# Side-chain swaps in a nanobody against an anti-sigma factor antagonist

The target was an anti-sigma factor antagonist from Micromonosporaceae, possibly just one domain of it. The site spanned a β-strand and a neighboring helix.

Target sequence: MDNAPAAQGRPRLRIAVEKVGPDEVTVSVRGELDLATADQLRSAISALLNRGAVTCIGLDLRGLDFIDSTGIGTLVVAQRICQQVGVKLRLTAVNAFAARILGVVGVDDSLGLPPAHPDTVDLVGVD

Starting nanobody (VHH): EVQLVESGGGLVQPGGSLRLSCAASGFTFIPLHMAWFRQAPGKEREFVAESVFFGPPRYGASVVGRFTMSRDDSKNTVYLQMNSLRAEDTAVYYCAATEWYDEDPSYDYWGQGTLVTVSS

A model of the two together, with the target as the first chain:
């Protein structure tokens, strides 16, 4: 295995959940949010909503490496579902990549993101 | 400090029942995967059951239909209800956990184990 080529595999998504207050959690996402992995995030949010006692879910996307239209749609639908049940869903942290993509498609305002910092985007080394 | 503490092991007759508990403490993040493994003398460690925070439990083929895993997230505790016990279920049972959900999880934390003896 050490000498084998990297496996051509499906994108990997990792999720962690931290309780940050009596009725608030942060969901941290690392990896790729796409058709193959979107159900994992949707299931995590649904489970948090079904357990009750949560009024705010923060999404930490600092570890997001990739997102496609399915992933963006998943975030939009999750926000709408949370809103319907009285739970606030907001982005609490993003990296420069995620801030750019979400800003381009116009979903950063609906998810409560502060505007992307131009200096941060410049410092990420985008040519 | 992260700790996993198993309890509930003991001596039981074949056909009997036993319930194991694993209490988790010291985690910064919710332990999204919690699992039971077992190791009988002279054998390799064997997967028994897994509970994922937002998915259905999974079971090893040798225990499916006889063992039931449940989870109390308010206490960060998982239970393994073992019914219809057999001599081959004799083993040390280990609780394992990780904070990150992954399709193919590696368990970062392990308990010290609790002994189950099924004696005819």
């Amino acid at each position: 295995m050490d000498n084998a080529p990297a496996a051509q595999g499906r994108p990997r998504l990792r999720i962690a959940v931290e309780k940050v207050g009596p009725d608030e959690v942060t969901v941290s996402v690392r990896g790729e949010l796409d058709l193959a992995t979107a159900d994992q995030l949707r299931s995590a949010i649904s489970a948090l909503l079904n357990r009750g006692a949560v009024t705010c879910i923060g999404l930490d996307l600092r570890g997001l490496d990739f997102i496609d239209s399915t992933g963006i749609g998943t975030l939009v639908v999750a926000q709408r579902i949370c809103q319907q049940v009285g739970v606030k869903l907001r982005l609490t942290a993003v990296n420069a990549f995620a801030a750019r993509i979400l800003g381009v498609v116009g979903v950063d305002d609906s998810l409560g993101l502060p505007p992307a910092h131009p200096d941060t985007v410049d410092l990420v080394g985008v040519d | 400090e992260v700790q996993l503490v198993e309890s509930g092991g003991g001596l039981v007759q074949p056909g009997g029942s036993l319930r194991l508990s694993c209490a988790a403490s010291g985690f910064t993040f919710i332990p999204l995967h919690m699992a039971w493994f077992r190791q009988a003398p002279g054998k390799e460690r064997e997967f028994v059951a897994e509970s994922v925070f937002f998915g259905p439990p999974r079971y090893g083929a040798s225990v499916v239909g006889r063992f039931t895993m449940s989870r109390d997230d308010s206490k960060n505790t998982v239970y393994l209800q073992m019914n219809s016990l057999r001599a081959e279920d004799t083993a040390v049972y280990y609780c394992a956990a990780t904070e990150w959900y992954d399709e193919d999880p590696s368990y970062d934390y392990w308990g010290q184990g609790t002994l189950v003896t099924v004696s005819s």

All structures and binding effects here came from computation, and none was tested experimentally. Numbering is sequential along each chain, with no antibody scheme applied.

Initially, the binder's CDR1 and CDR3 lay along the target strand around Arg14 to Glu18, while CDR2 met the helix from Ser43 to Arg51. Each variant was built from and compared with the parent sequence, the best design up to that point.

## Variant 1: p.Phe29Lys

With p.Phe29Lys, predicted binding was essentially unchanged, and the swap was not kept. In CDR1, Phe29 had rested on target Ala16, Val17 and Glu18. Lysine lost Val17 but retained the others, perhaps because its long hydrocarbon stem could partly replace the ring.

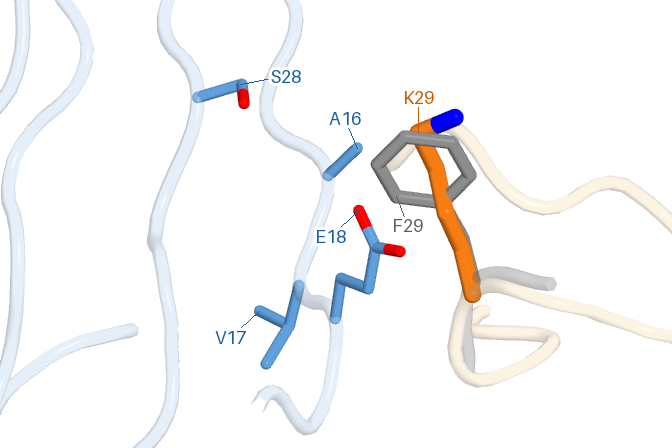
Binder p.Phe29Lys beside target Ala16, Val17 and Glu18, with the old side chain gray, the new one orange and target residues blue. Here and below, any dashes link polar atoms that lie close in one sampled model; the description keeps to bonds found in a majority of the models.

## Variant 2: p.Glu99Ile

The CDR3 swap p.Glu99Ile was predicted to boost binding and entered the parent sequence. Both side chains only grazed target Ile15 and Ala16, but binder Asp102 gained a salt bridge to target Arg14. Replacing a charge with a branched hydrophobic group may have helped indirectly, by settling the loop.

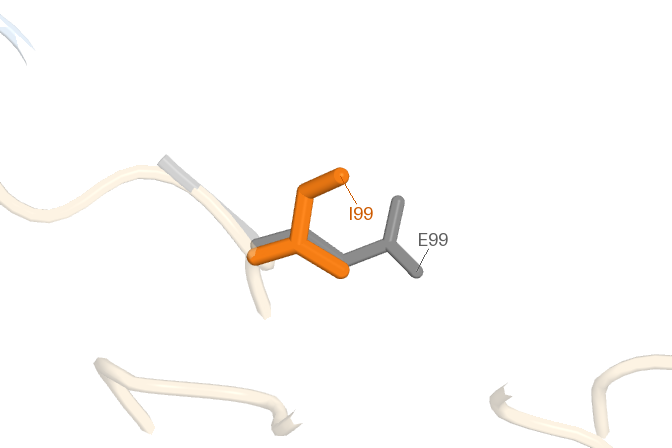
Binder p.Glu99Ile, with no target residue close enough to draw.

## Variant 3: p.Phe29Leu

The p.Phe29Leu variant underperformed in silico and was dropped. Leucine held on to target Glu18 but lost Ala16 and Val17. Although hydrophobic, it is shorter than phenylalanine and lacks a flat face, which may have suited this strand less well.

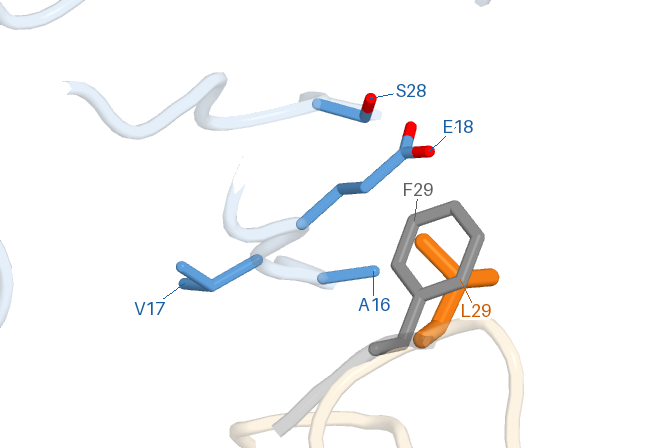
Binder p.Phe29Leu near target Ala16, Val17 and Glu18.

## Variant 4: p.Leu32Ile + p.Phe54Leu

Together, p.Leu32Ile + p.Phe54Leu left predicted binding about level, so the parent sequence stood. CDR1 position 32 kept target Val17 but lost Ala16, while CDR2 position 54 moved from target Ala44 and Ala47 to Ala47 and Leu48. The binder shifted, its Tyr101 reaching target Ser43 and its Asp102 losing the salt bridge. These hydrophobic replacements apparently traded contacts without net gain.

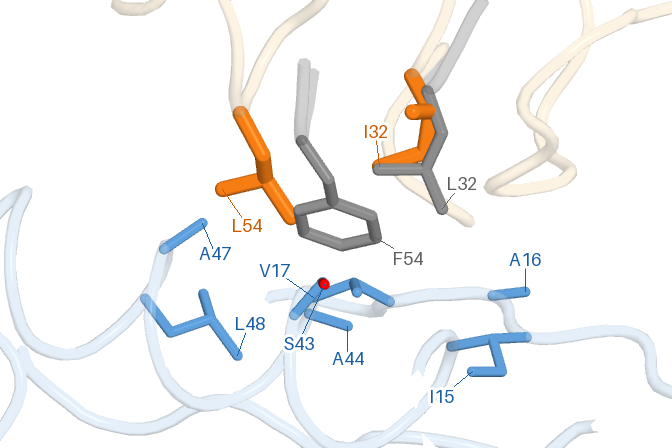
Binder p.Leu32Ile + p.Phe54Leu with target Ala16, Val17, Ala44, Ala47 and Leu48.

## Variant 5: p.Phe29Lys + p.Ile30Met + p.Leu32Pro + p.Ile99Thr

The set p.Phe29Lys + p.Ile30Met + p.Leu32Pro + p.Ile99Thr was predicted to diminish binding sharply and was discarded. No reliable binding arrangement emerged. Binder Phe29, Ile30 and Leu32 had all touched target Val17, with Ile30 also bonding to its backbone. Proline might have distorted CDR1, but no single swap could be blamed.

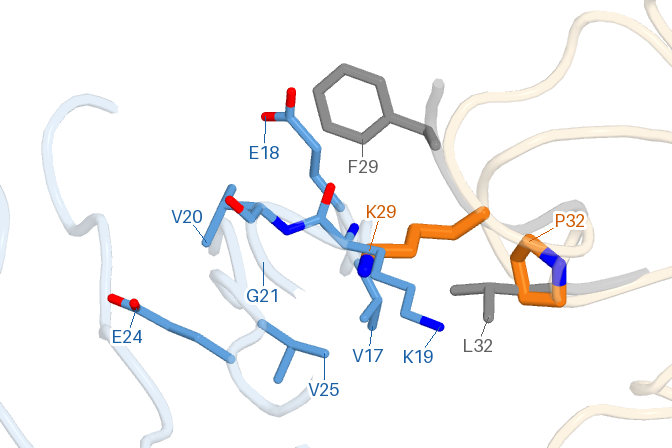
Binder p.Phe29Lys and p.Leu32Pro, overlaid on the parent's pose near target Val17, Glu18 and Lys19.

## Variant 6: p.Phe29Lys

On the Ile99 parent sequence, p.Phe29Lys made little difference to predicted binding and was not adopted. Lysine touched only target Glu18, and binder Asp102 lost its salt bridge. Leucine had made the same contact yet fared worse, so packing alone could not explain the difference. A positive charge near Glu18 may have compensated, though no salt bridge to it appeared.

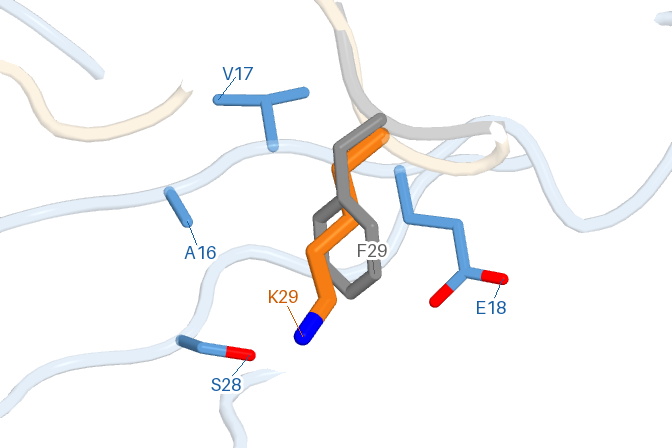
Binder p.Phe29Lys alongside target Ala16, Val17 and Glu18.

## Variant 7: p.Leu32Lys + p.Asp102Glu

Combining p.Leu32Lys + p.Asp102Glu was expected to hurt binding badly, and neither was retained. The variant could not be placed on the target with confidence. Binder Leu32 had covered target Ala16 and Val17, an awkward spot for a charge. Binder Asp102 had touched target Pro11 and paired with Arg14, a geometry that the longer glutamate might have upset.

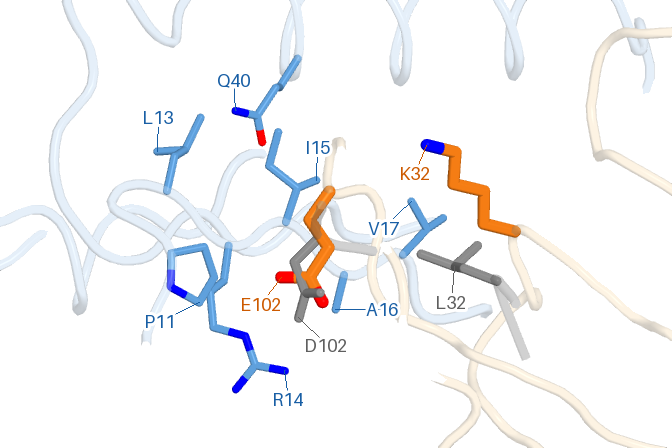
Binder p.Leu32Lys + p.Asp102Glu with target Pro11, Arg14, Ala16 and Val17.

## Variant 8: p.Phe54Asp

Predicted binding held steady with p.Phe54Asp, leaving the parent sequence as it was. Phenylalanine had lain against target Ala44 and Ala47, whereas aspartate merely brushed Ala47. Binder Phe53 picked up Ala47, possibly offsetting the loss. An aromatic ring at 54 therefore seemed dispensable here.

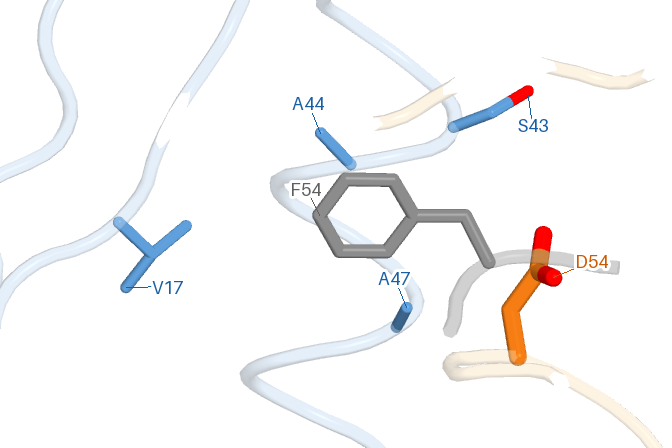
Binder p.Phe54Asp near target Ser43, Ala44 and Ala47.

## Variant 9: p.Thr28Ala + p.Phe29Trp + p.Ile30Ala + p.Phe53Asp

Predicted binding was greatly reduced by p.Thr28Ala + p.Phe29Trp + p.Ile30Ala + p.Phe53Asp, and the set was rejected. The modeled complex was too uncertain to read. Binder Thr28 had only skimmed the strand, but Phe29 and Ile30 had packed on target Val17, and Phe53 on target Arg51. Disturbing strand and helix contacts together may have been too much.

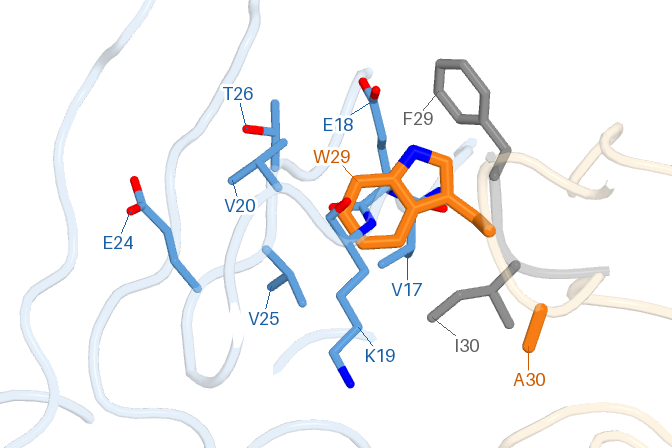
Binder p.Phe29Trp and p.Ile30Ala, superimposed on the parent's pose by target Val17, Glu18 and Lys19.

## Variant 10: p.Phe54Val + p.Tyr101Phe

The pair p.Phe54Val + p.Tyr101Phe outperformed in silico and was carried forward. Position 54 exchanged target Ala44 for Arg51 while keeping Ala47. In CDR3, Phe101 preserved the packing and backbone hydrogen bond with target Ile15 but left Gln40 for Ser43 and Ala44.

The binder shifted, gaining a contact from Phe53 to target Ala47 and losing both its Leu32 contact with target Ala16 and its Asp102 salt bridge. The smaller valine may have made room for the ring at 101, although neither swap was tested alone.

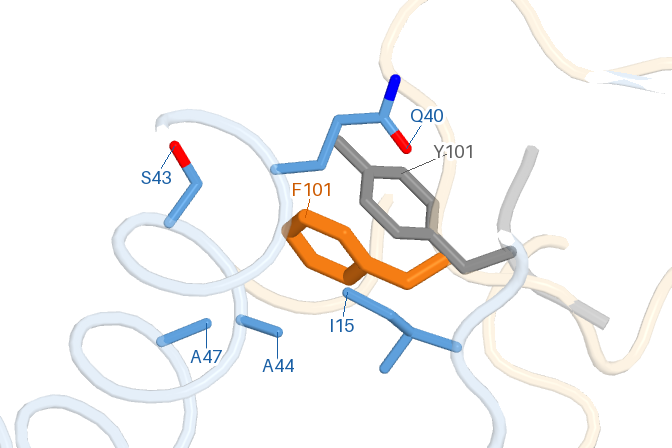
Binder p.Tyr101Phe among target Ile15, Gln40, Ser43 and Ala44.

## Variant 11: p.Phe29Leu

In this background, p.Phe29Leu was predicted to destabilize the complex markedly and was set aside. Leucine again kept only target Glu18. As the binder moved, its Thr28 lost Glu18 and its Val54 reached target Ser43. Leucine seemed to offer neither the ring's coverage nor lysine's complementary charge.

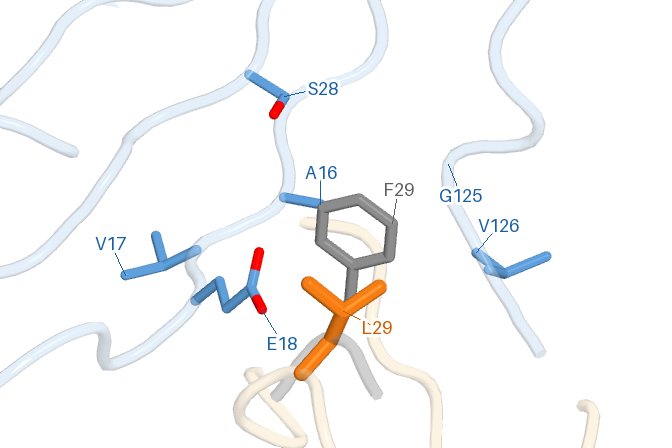
Binder p.Phe29Leu next to target Ala16, Val17 and Glu18.

## Variant 12: p.Phe53Glu + p.Pro105Leu

With p.Phe53Glu + p.Pro105Leu, predicted binding was severely reduced, so both were dropped. No dependable pose was found. Binder Phe53 had covered target Ala47, Leu48 and Arg51 and used its backbone to hydrogen-bond to Arg51. Glutamate would poorly replace that nonpolar packing, despite the nearby positive charge. Binder Pro105 had no consistent target contact, but replacing it could have loosened CDR3.

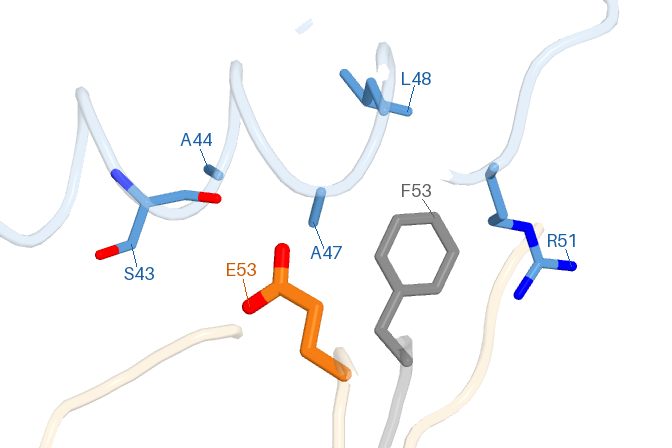
Binder p.Phe53Glu, laid onto the parent's pose beside target Ala47, Leu48 and Arg51.

## Variant 13: p.Ile99Thr

Alone, p.Ile99Thr underperformed heavily in silico and was not kept. Like isoleucine, the more polar threonine hardly reached target Ile15 and Ala16. The pose changed: binder Val54 traded target Ala47 for Ser43, and binder Phe101 lost Ser43. Binder Leu32 regained target Ala16, and the Asp102 salt bridge returned. These mixed changes did not explain so large a drop.

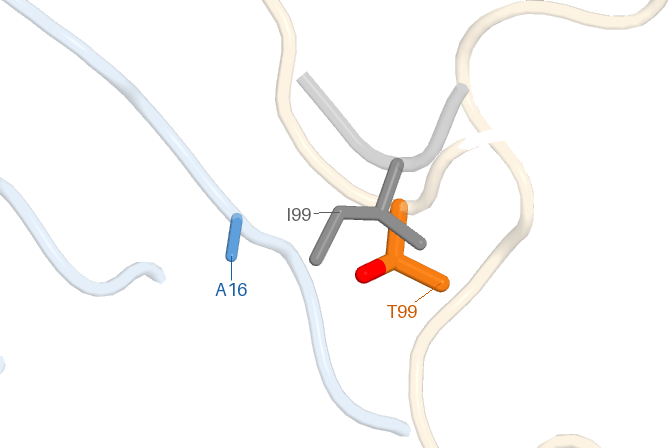
Binder p.Ile99Thr near target Ala16.

## Variant 14: p.Trp100Ile

The swap p.Trp100Ile was predicted to diminish binding strongly, and tryptophan stayed. Its broad ring had spanned target Arg14, Ile15 and Ala16, whereas isoleucine reached only Arg14. The binder shifted, weakening the packing of its Thr28 and Phe101 and bringing its Arg71 near the like-charged target Arg51. The lost strand coverage was a likely cause.

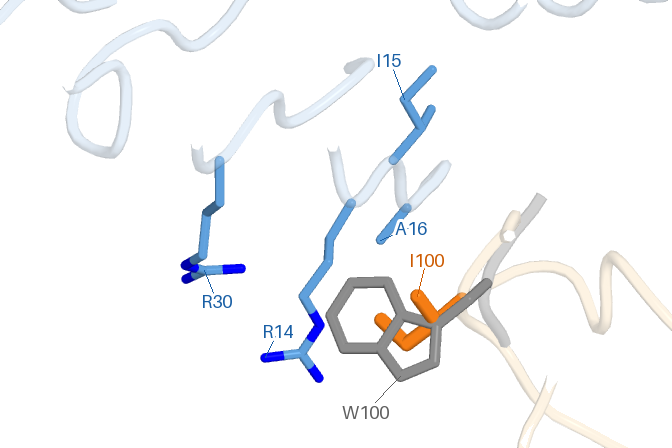
Binder p.Trp100Ile with target Arg14, Ile15, Ala16 and Arg30.

## Variant 15: p.Phe29Leu + p.Phe101Arg + p.Glu103Gln + p.Asp108Asn

The combination p.Phe29Leu + p.Phe101Arg + p.Glu103Gln + p.Asp108Asn was expected to hurt substantially and went no further. Its placement on the target was unresolved. Leu29 had already fared poorly alone, and Arg101 put a charge where a ring had met target Ile15, Ser43 and Ala44. Binder Glu103 and Asp108 had little or no contact, but neutralizing them might have disfavored this arginine-rich site.

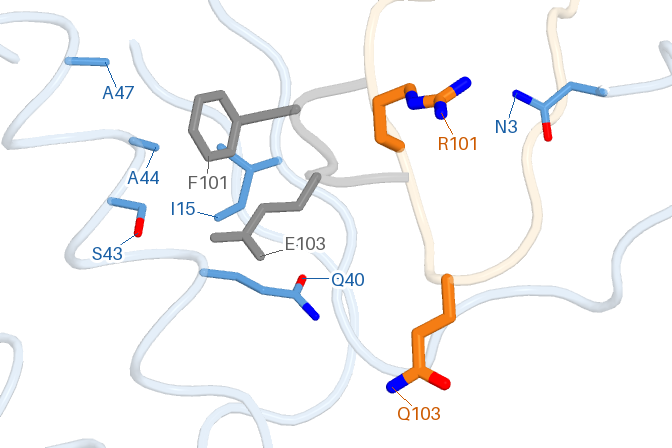
Binder p.Phe101Arg and p.Glu103Gln, overlaid on the parent's pose near target Ile15, Ser43 and Ala44.

## Variant 16: p.Val54Phe + p.Gly55Glu + p.Ile99Thr + p.Phe101Tyr

Predicted binding was improved by p.Val54Phe + p.Gly55Glu + p.Ile99Thr + p.Phe101Tyr, which became the parent sequence. Position 54 moved from target Ala47 and Arg51 to Gln40, Ser43 and Ala44. Tyr101 kept its hold on target Ile15 and left Ser43 and Ala44 to pack against and hydrogen-bond with Gln40. Glu55 made no lasting contact, and Thr99 stayed peripheral.

In the shifted pose, binder Thr28 gained a backbone hydrogen bond with target Lys19, Ile30 packed on Lys19, and Leu32 reached target Ile15. Binder Thr28 lost target Glu18, and Phe29 lost target Val17. Longer backbone pairing may have helped, but credit could not be divided. Since Thr99 had been damaging alone, its effect appeared to depend on context.

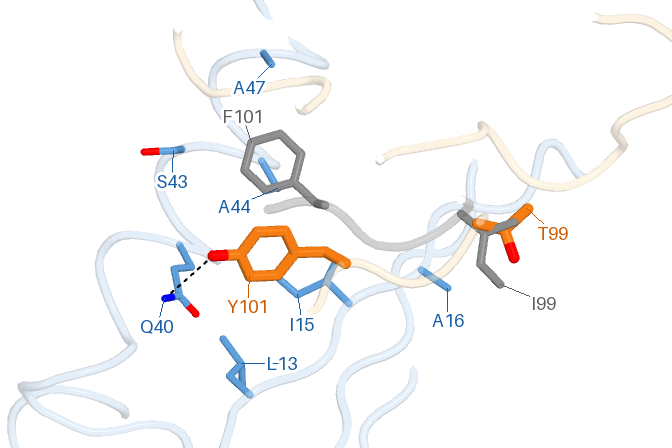
Binder p.Ile99Thr and p.Phe101Tyr with target Ile15, Ala16 and Gln40.

## Variant 17: p.Thr98Ala

The swap p.Thr98Ala was predicted to stabilize the complex and was kept. Neither residue touched the target consistently, so contacts offered no explanation. A smaller side chain at the base of CDR3 may have eased the loop's positioning.

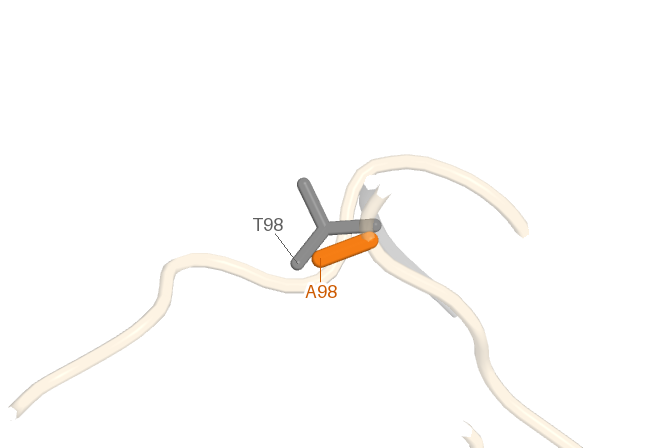
Binder p.Thr98Ala, with no target residue near enough to show.

## Variant 18: p.Phe29Tyr

For p.Phe29Tyr, predicted binding was effectively unchanged, and phenylalanine remained. Tyrosine kept the packing on target Ala16 and Glu18 and added a hydrogen bond to Glu18. That bond may only have replaced similar bonds to water.

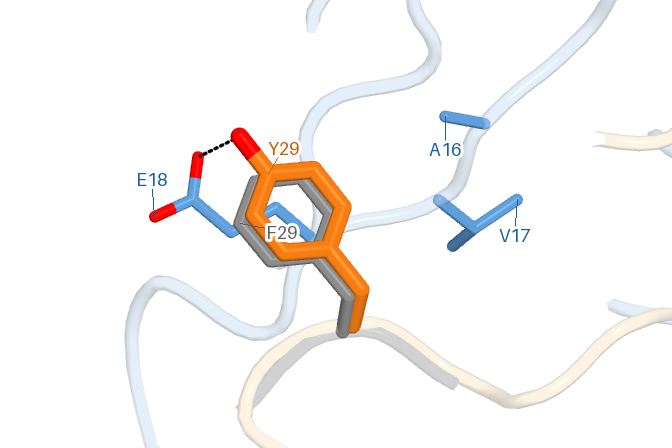
Binder p.Phe29Tyr beside target Ala16, Val17 and Glu18.

## The resulting design

Variant 17 was best overall, with a confidently modeled interface and predicted binding much improved over the start. Its net changes were p.Gly55Glu + p.Thr98Ala + p.Glu99Thr, all at positions with little or no target contact.

Final sequence: EVQLVESGGGLVQPGGSLRLSCAASGFTFIPLHMAWFRQAPGKEREFVAESVFFEPPRYGASVVGRFTMSRDDSKNTVYLQMNSLRAEDTAVYYCAAATWYDEDPSYDYWGQGTLVTVSS

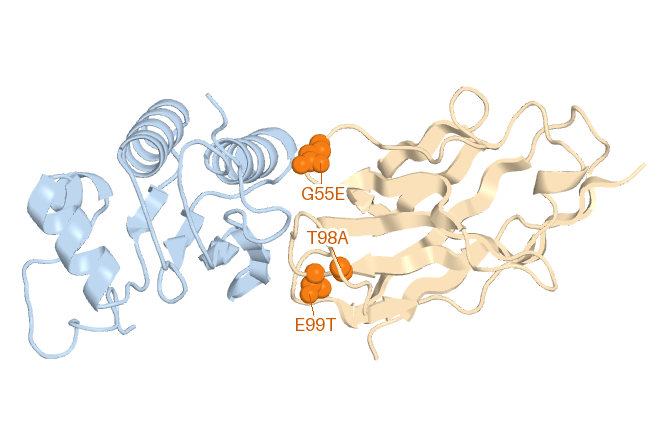
The final complex, with the target pale blue, the binder pale orange and side chains differing from the start as orange spheres.

## What this target wants from a binder

The predictions favored backbone pairing along the strand, with binder Thr28, Ile30 and Tyr101 bonding to target Lys19, Val17 and Ile15, respectively. Around those bonds they favored a broad tryptophan at 100, hydrophobic residues at 30 and 32, and phenylalanine or tyrosine at 101. Position 29 accepted phenylalanine, tyrosine or lysine.

On the helix, the favored design placed binder Phe53 over target Ala47, Leu48 and Arg51, while position 54 was more permissive. Binder Asp73 paired with target Arg51, and Asp102 with target Arg12 and Arg14, although the Asp102–Arg14 bridge did not reliably track outcomes. Alanine was preferred to threonine at 98, and the choice at 99 depended on the surrounding sequence.

The clearest swaps to avoid were leucine at 29 and isoleucine at 100. Charges at 32, 53 or 101 and proline at 32 also looked risky, but they were only tried alongside other swaps.